Interviewer: The target is a bacterial DUF2283 domain-containing protein: MKKPKVSFRPYGGSGPLSIHWYDAFGDAEEAVRGEGVCWYSPRGEILAVEFDDVDFSSDDQTLELKDGSIVHIKVKEGRVHTDLRQPSVDTAKERRAR

The starting antibody Fv, numbered sequentially along each chain, is: VH: QVQLQESGPGLVKPSQTLSLTCTVSGYSISSGVDWNWIRQHPGKGLEWIGYIYKDDITSYNPSLKSRVTISRDTSKNQFSLKLSSVTAADTAVYYCARLRFAKSYWGQGTLVTVSS VL: DVVMTQSPLSLPVTLGQPASISCRSSQSLVYENVDNNLEWFQQRPGQSPRLLIYGVSIRASGVPDRFSGSGSGTDFTLKISRVEAEDVGVYYCYQFVNYRITFGQGTKLEIK

Predicted complex (target, then binder):
Amino acid sequence: MKKPKVSFRPYGGSGPLSIHWYDAFGDAEEAVRGEGVCWYSPRGEILAVEFDDVDFSSDDQTLELKDGSIVHIKVKEGRVHTDLRQPSVDTAKERRAR
Amino acid sequence: QVQLQESGPGLVKPSQTLSLTCTVSGYSISSGVDWNWIRQHPGKGLEWIGYIYKDDITSYNPSLKSRVTISRDTSKNQFSLKLSSVTAADTAVYYCARLRFAKSYWGQGTLVTVSS
Amino acid sequence: DVVMTQSPLSLPVTLGQPASISCRSSQSLVYENVDNNLEWFQQRPGQSPRLLIYGVSIRASGVPDRFSGSGSGTDFTLKISRVEAEDVGVYYCYQFVNYRITFGQGTKLEIK
């Protein structure tokens, strides 16, 4: 994944935070777990996410996405750290290659 | 699909209170996002009036703050604007809006005329 | 209060030619390791405003790639690489600072 662009809109010390690895387009889908949405490409690639409400002074949140990916943010001392972890898949036992 | 619709009187007399309601469908206003009122004077640009946010936290345009109240009724999924002591200078199209980064939603706007 | 100043206020453009709109903030919009929160809205005649660009340079959903945003600090630019008839309207920059929203004055783009 590319280094993402992070944008934050503080409405009183907190507010939405978006993370864009790529330009987003189309409609977003709600995260499976956590308060936020995700934009996917037509091929199902993760383009961007938006957390609904992040505390700019200190926060620690995750979104679980429909493919099992986890997006994590940590806000500490006015800095935002982001991480995207995609699931590992054991395909050797479950299907024949072809 | 998220939709916002303004409602209220189109004509208000000077010195009275302008009162508008925005009805939201397709999304709960009790979520942790902002709900805005914005107006546009005839032939002029956009002017932000204020917002209401989670836990009824509000922020108002300083030039209007003494006359503005924004409130919400979560049981009706509505939020409202009251602007007191209006004059002809308050004649404008009034919009309600939710300003999310990659996806903003605006009502269609309602003209409020302040006239004797 | 933060003041957002747009230039030009009126922008006549020939179809197919590029257009450029400047926005200047009276205060810096930079937060620590977060991109600027500068946004651009388009208002076509008779319509509600719609978001074009947020985070300085990120196109909103459904916005053609002929629109681009750039800038940093206090100086920002919206560019249209090739103006089309549907691009007629008023363009606003806006931003959050100190828990408030401020719009620029608007730039009226028209076909000459």

Designer: All structures and effects here are computed, with outcomes judged from interface scores rather than by experiment.

Interviewer: What does H:K54I do, in CDR-H2 of the heavy chain?

Designer: The mutant is level with the starting template by the score, so it is not kept. H:K54 packs against target D53 and forms a salt bridge with it, whereas isoleucine only grazes S14 and D53. Three hydrogen bonds elsewhere also disappear. That these losses cost so little suggests the salt bridge is dispensable.

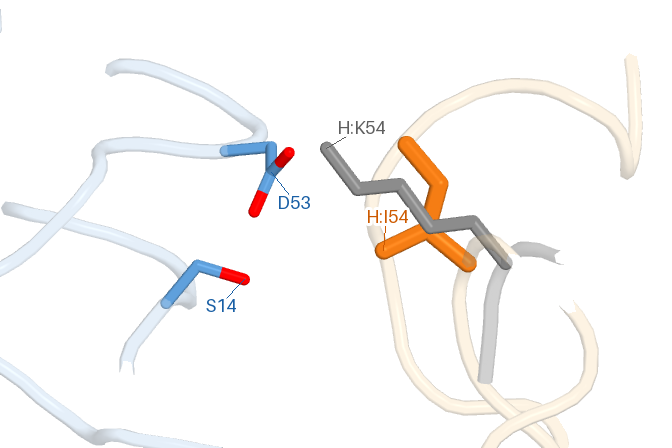
H:K54I near target S14 and D53, with the old side chain gray, the new one orange and target residues blue. Here and below, any dashes link polar atoms that lie close in one sampled model; the text goes by what most predictions agree on, which may be fewer bonds.

Interviewer: And H:K54E together with L:I58L, in the light chain's CDR-L2?

Designer: That pair is inferior by the score. No reliable pose emerges, so the new contacts are unknown. Glutamate could be repelled by target D53, and leucine could disturb the packing of L:I58 on target K5 and H20, but the two effects cannot be separated.

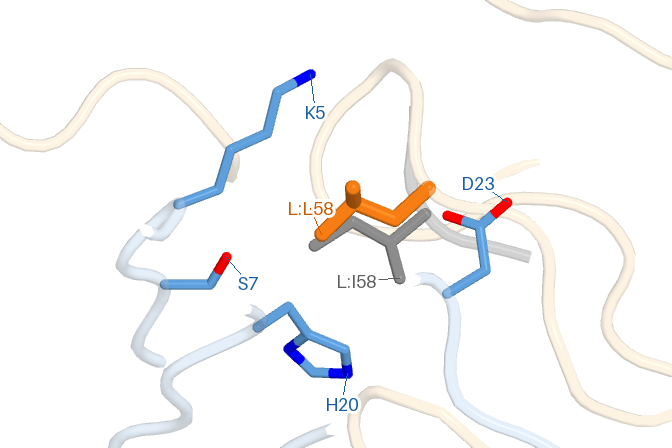
L:I58L with target K5, S7, H20 and D23.

Interviewer: What about H:R100H, in CDR-H3?

Designer: It is superior by the score and becomes the template. Arginine lies against target V37 and E50 and forms salt bridges with E50 and D52. Histidine instead packs on P16 and hydrogen-bonds to the backbone of D52. I infer that a compact polar ring suits this spot better than a long charged chain, even with acidic residues nearby.

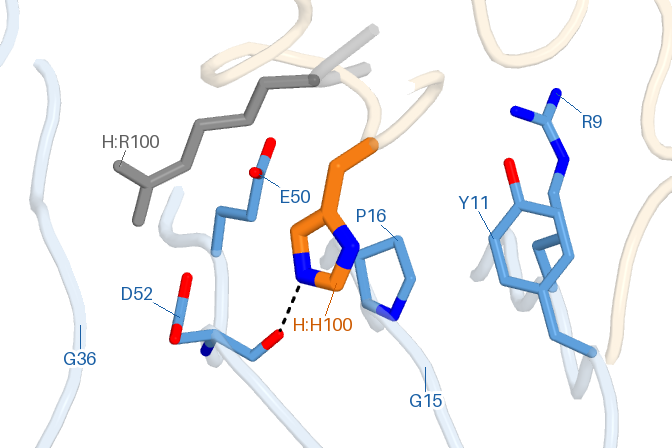
H:R100H among target R9, Y11, P16, E50 and D52.

Interviewer: Suppose that side chain is removed, with H:H100G?

Designer: By the score, glycine is inferior. It only brushes target R9, giving up both the P16 packing and the bond to D52. Other residues pick up some contacts, but apparently not enough to replace the ring.

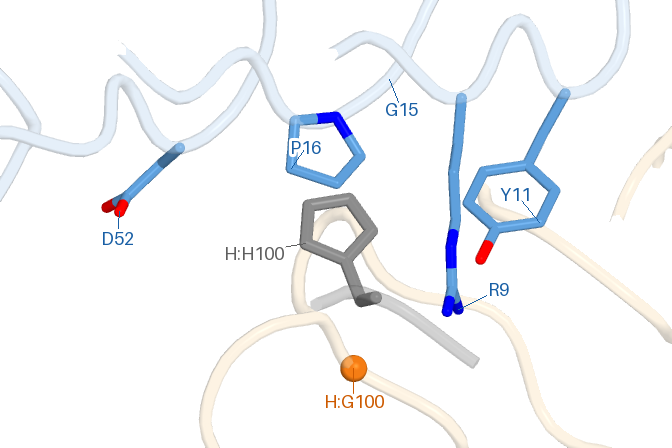
H:H100G with target R9, Y11, P16 and D52.

Interviewer: How does H:H100D fare alongside L:D35N, in CDR-L1?

Designer: This mutant is far inferior by the score, and its pose is too uncertain to read. In the template, L:D35 touches target K5 and makes a backbone-to-backbone bond with V6. Asparagine removes a negative charge near that lysine, while aspartate at H:100 adds one near target D52. Either could be harmful.

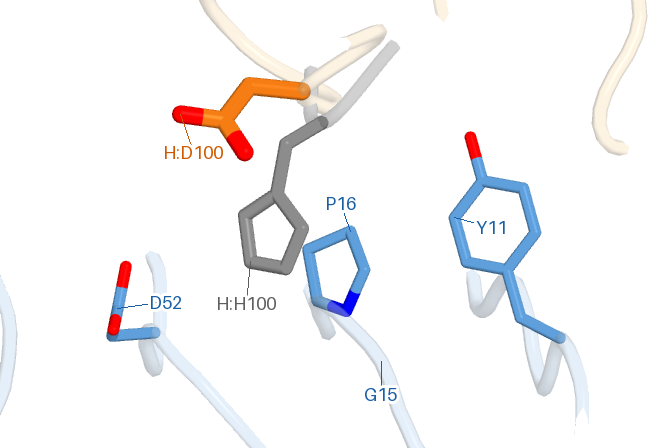
H:H100D laid onto the template's pose, with target Y11, G15, P16 and D52.

Interviewer: What happens with H:H100G plus L:Y99G, in CDR-L3?

Designer: The score marks it as far inferior, again without a dependable pose. It removes the histidine against target P16 and the tyrosine against G12. Since H:H100G alone is less damaging, losing the tyrosine probably adds to the cost, through lost packing or a floppier loop.

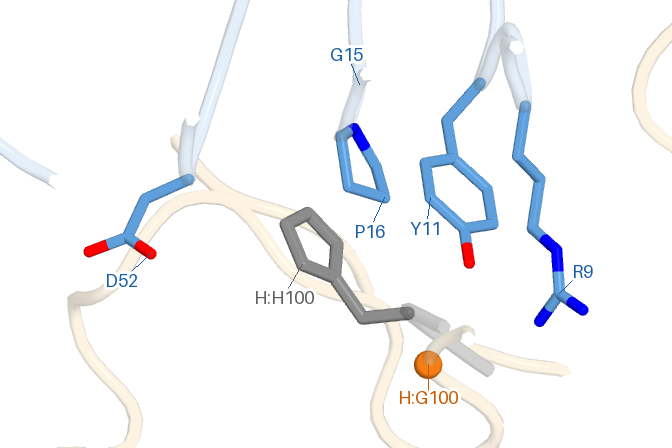
H:H100G, one of the paired mutations, with target R9, Y11, P16 and D52.

Interviewer: What comes of H:I57R, in CDR-H2?

Designer: Arginine is superior by the score, and it joins H:H100 in the template. Isoleucine has no consistent contact with the target, while arginine reaches the backbone of Y11 and G12 and hydrogen-bonds there. Exposed loop backbone plausibly welcomes such a long donor. Elsewhere, H:Y27 gains a bond to target D52 and H:Y53 one to D53.

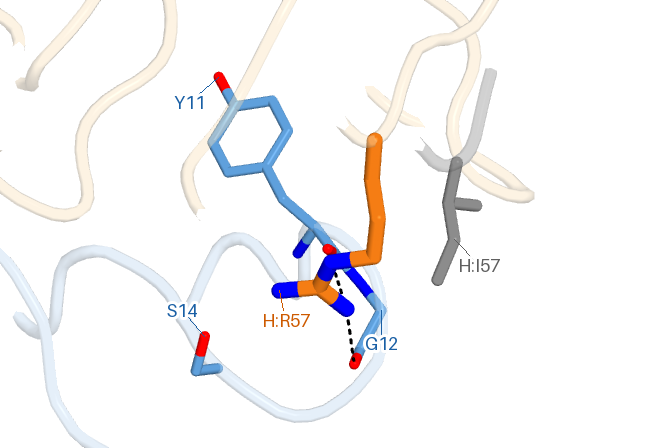
H:I57R beside target Y11, G12 and S14.

Interviewer: And two aromatic swaps in CDR-L3, L:F96W and L:Y99F?

Designer: Together they are inferior by the score. L:F96 covers target R9, P10 and Y11, whereas tryptophan covers F8, R9 and P10. Phenylalanine at L:99 keeps the tyrosine's contacts with P10, Y11 and G12. L:V34 loses target V6 and L:N37 loses its bond to the F8 backbone, so the larger ring may displace CDR-L1, though neither mutation is tested alone.

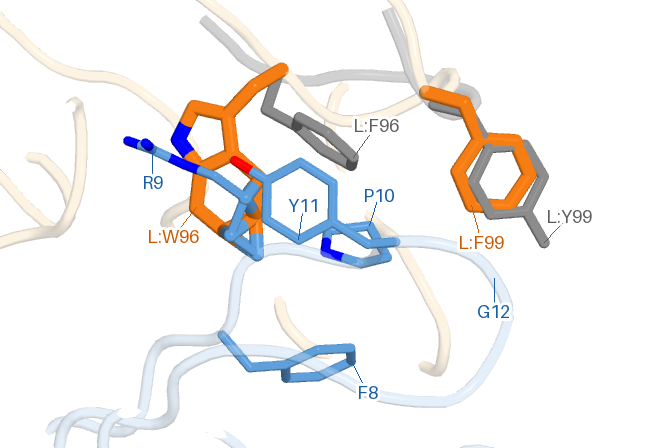
L:F96W and L:Y99F along target F8, R9, P10, Y11 and G12.

Interviewer: What if arginine returns to this template, with H:H100R?

Designer: The result is far inferior by the score. Salt bridges with target E50 and D52 come back, but the P16 packing and the bond to the D52 backbone go, as does the bond from H:Y27 to D52. Fit seems to count for more here than charge pairing.

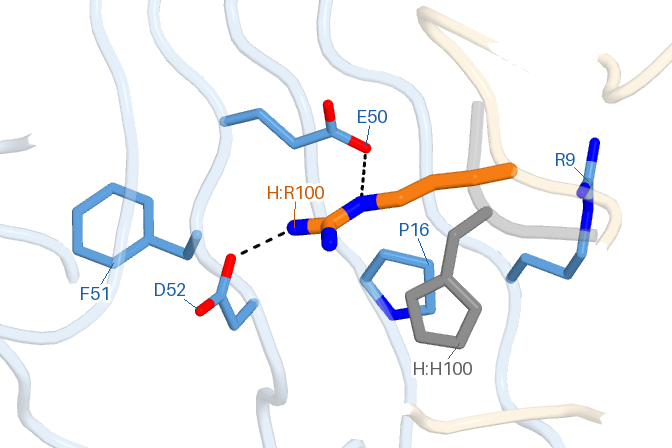
H:H100R with target R9, P16, E50 and D52.

Interviewer: How about the framework mutation L:Y54W?

Designer: By the score, tryptophan is far inferior. The tyrosine packs against target E50 and hydrogen-bonds to it, while tryptophan lies on S18 and F25 instead. CDR-L1 also loses contacts with target V6, R79 and V80. The likely costs are the missing hydroxyl and a bulkier ring that shifts the interface.

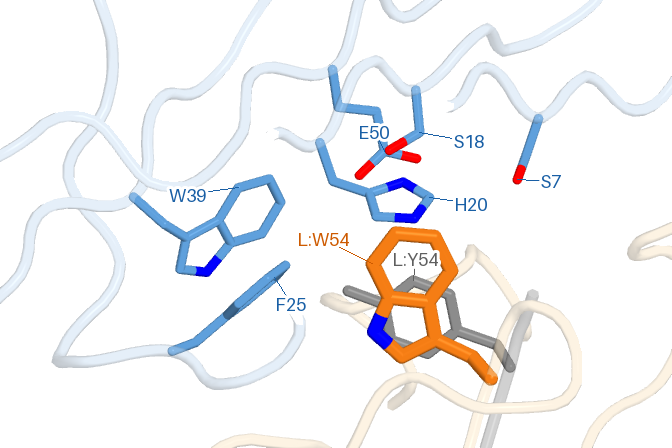
L:Y54W among target S18, H20, F25, W39 and E50.

Interviewer: What does H:G32F do in CDR-H1?

Designer: It proves far inferior by the score. Glycine sits just within reach of target D52 and D53. Phenylalanine packs on D53, but H:Y27 loses its bond to D52 and L:N33 loses R79 and V80. A large nonpolar ring is probably a poor neighbor for this acidic loop, and the binder's backbone may need glycine's flexibility.

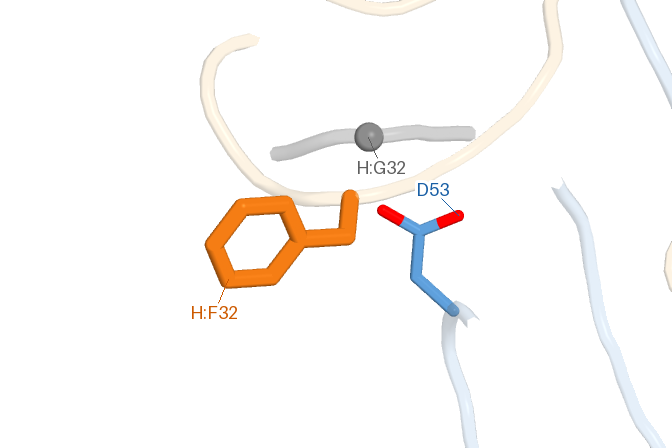
H:G32F beside target D53.

Interviewer: And H:Y53F combined with L:D35L?

Designer: The score is essentially unchanged, and the template stays. Phenylalanine keeps the packing on target Y11 but cannot bond to D53. Leucine loses the backbone bond to V6 and makes only glancing contact with S7 and F8. Neither bond looks essential, unless the two mutations offset each other.

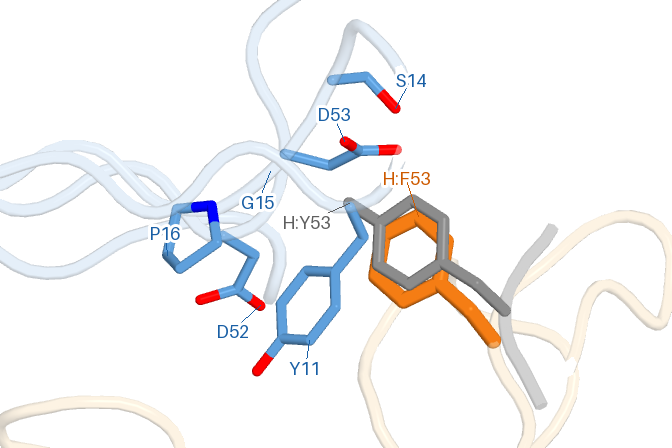
H:Y53F with target Y11, S14, D52 and D53.

Interviewer: What about H:R57N with L:Y94F, in CDR-L3?

Designer: This pair is superior by the score, and both mutations enter the template. Asparagine gives up the bonds to the backbone of target Y11 and G12 and makes no lasting contact. Phenylalanine still packs on R9 but loses the tyrosine's hydrogen bond, and L:N37 now bonds to R9 instead. That exchange may help, but the contacts do not clearly explain the gain, and neither mutation can take the credit alone.

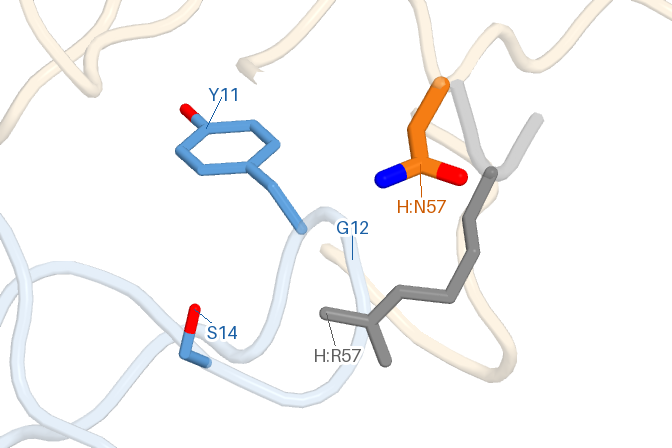
H:R57N beside target Y11, G12 and S14.

Interviewer: How does H:H100R behave in this background?

Designer: Arginine is again inferior by the score. It makes only marginal contact with target R9, E50 and D52, replacing histidine's packing on P16 and D52 and its bond to the D52 backbone. The salt bridge from H:R98 to D52 and the bond from L:N37 to R9 vanish too. Histidine is thus preferred in three backgrounds.

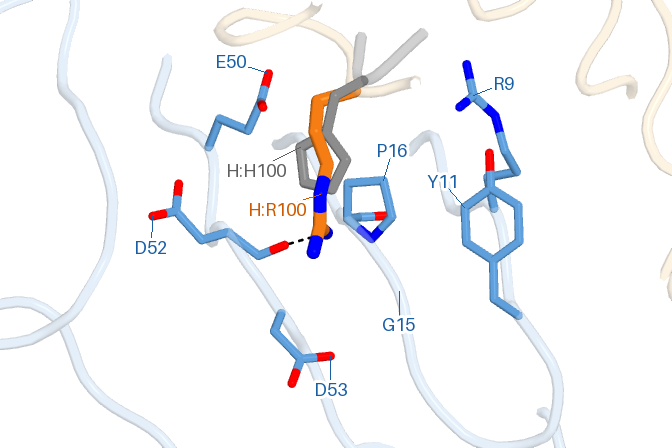
H:H100R with target R9, P16, E50, D52 and D53.

Interviewer: What is the effect of L:V34L, in CDR-L1?

Designer: It ties with the template by the score, so valine stays. Both side chains pack on target V6 and V80, with leucine touching F8 in place of S7. This hydrophobic patch seems to accept either size.

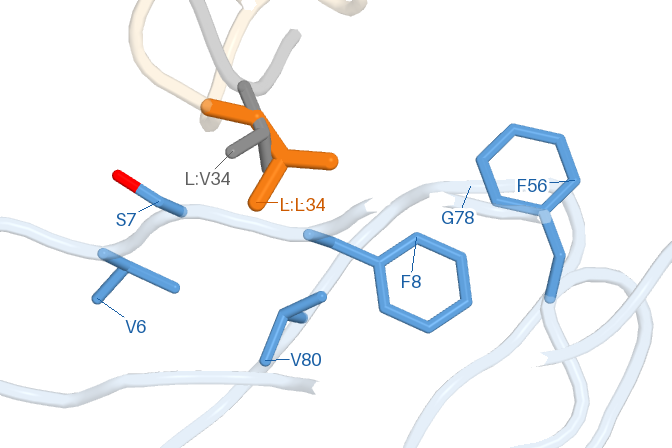
L:V34L with target V6, S7, F8 and V80.

Interviewer: And H:Y51F, in CDR-H2, with L:I58L?

Designer: That mutant is far inferior by the score. H:51 still packs on target Y11 and L:58 on H20, so their own contacts do not explain it. Elsewhere, L:V34 loses V6 and L:N37 loses its bond to R9. L:I58L has now appeared in two inferior pairs, which makes it suspect without isolating it.

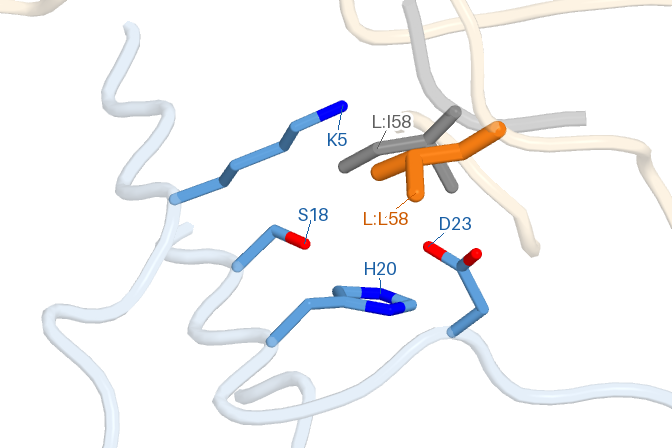
L:I58L with target K5, S18, H20 and D23.

Interviewer: Which design is best overall?

Designer: The one carrying H:R100H, H:I57N and L:Y94F. It is far superior to the start by the score, and its predicted interface is moderately confident. Its sequence is: VH: QVQLQESGPGLVKPSQTLSLTCTVSGYSISSGVDWNWIRQHPGKGLEWIGYIYKDDNTSYNPSLKSRVTISRDTSKNQFSLKLSSVTAADTAVYYCARLHFAKSYWGQGTLVTVSS VL: DVVMTQSPLSLPVTLGQPASISCRSSQSLVYENVDNNLEWFQQRPGQSPRLLIYGVSIRASGVPDRFSGSGSGTDFTLKISRVEAEDVGVYYCFQFVNYRITFGQGTKLEIK

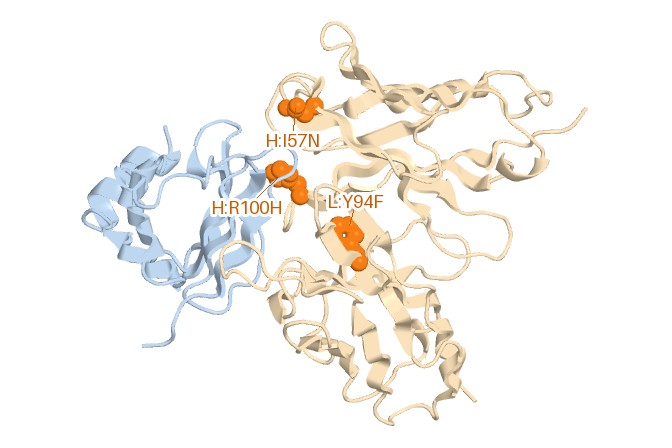
The final complex, with the target pale blue, the binder pale orange and the side chains that differ from the start as orange spheres.

Interviewer: So what does this target want from a binder?

Designer: The predictions favor close coverage of the target's strand and loop from S7 to G12. H:F101 lies across S7, F8, R9, P16 and S18, while the rings of H:Y51, H:Y53, L:F96 and L:Y99 gather around P10, Y11 and G12. Target R9 meets the acidic L:E39, the polar L:N37 and the aromatic L:F94. Several of these positions are never varied, so their roles rest on the modelled contacts.

The clearest preference is histidine at H:100, packing on target P16 and bonding to the D52 backbone. The predictions also favor tyrosine at L:54 to bond with target E50, glycine over phenylalanine at H:32, and valine or leucine at L:34. At H:57, the polar arginine and asparagine both appear in improved designs, though asparagine is never tested alone.

They disfavor arginine or glycine at H:100 and larger rings at H:32 and L:54, and they suggest caution with tryptophan at L:96, leucine at L:58 and acidic side chains facing target D52 and D53. On this target, extra salt bridges or bulk do not reliably improve predicted binding, and side chains that fit without disturbing neighboring contacts tend to fare better.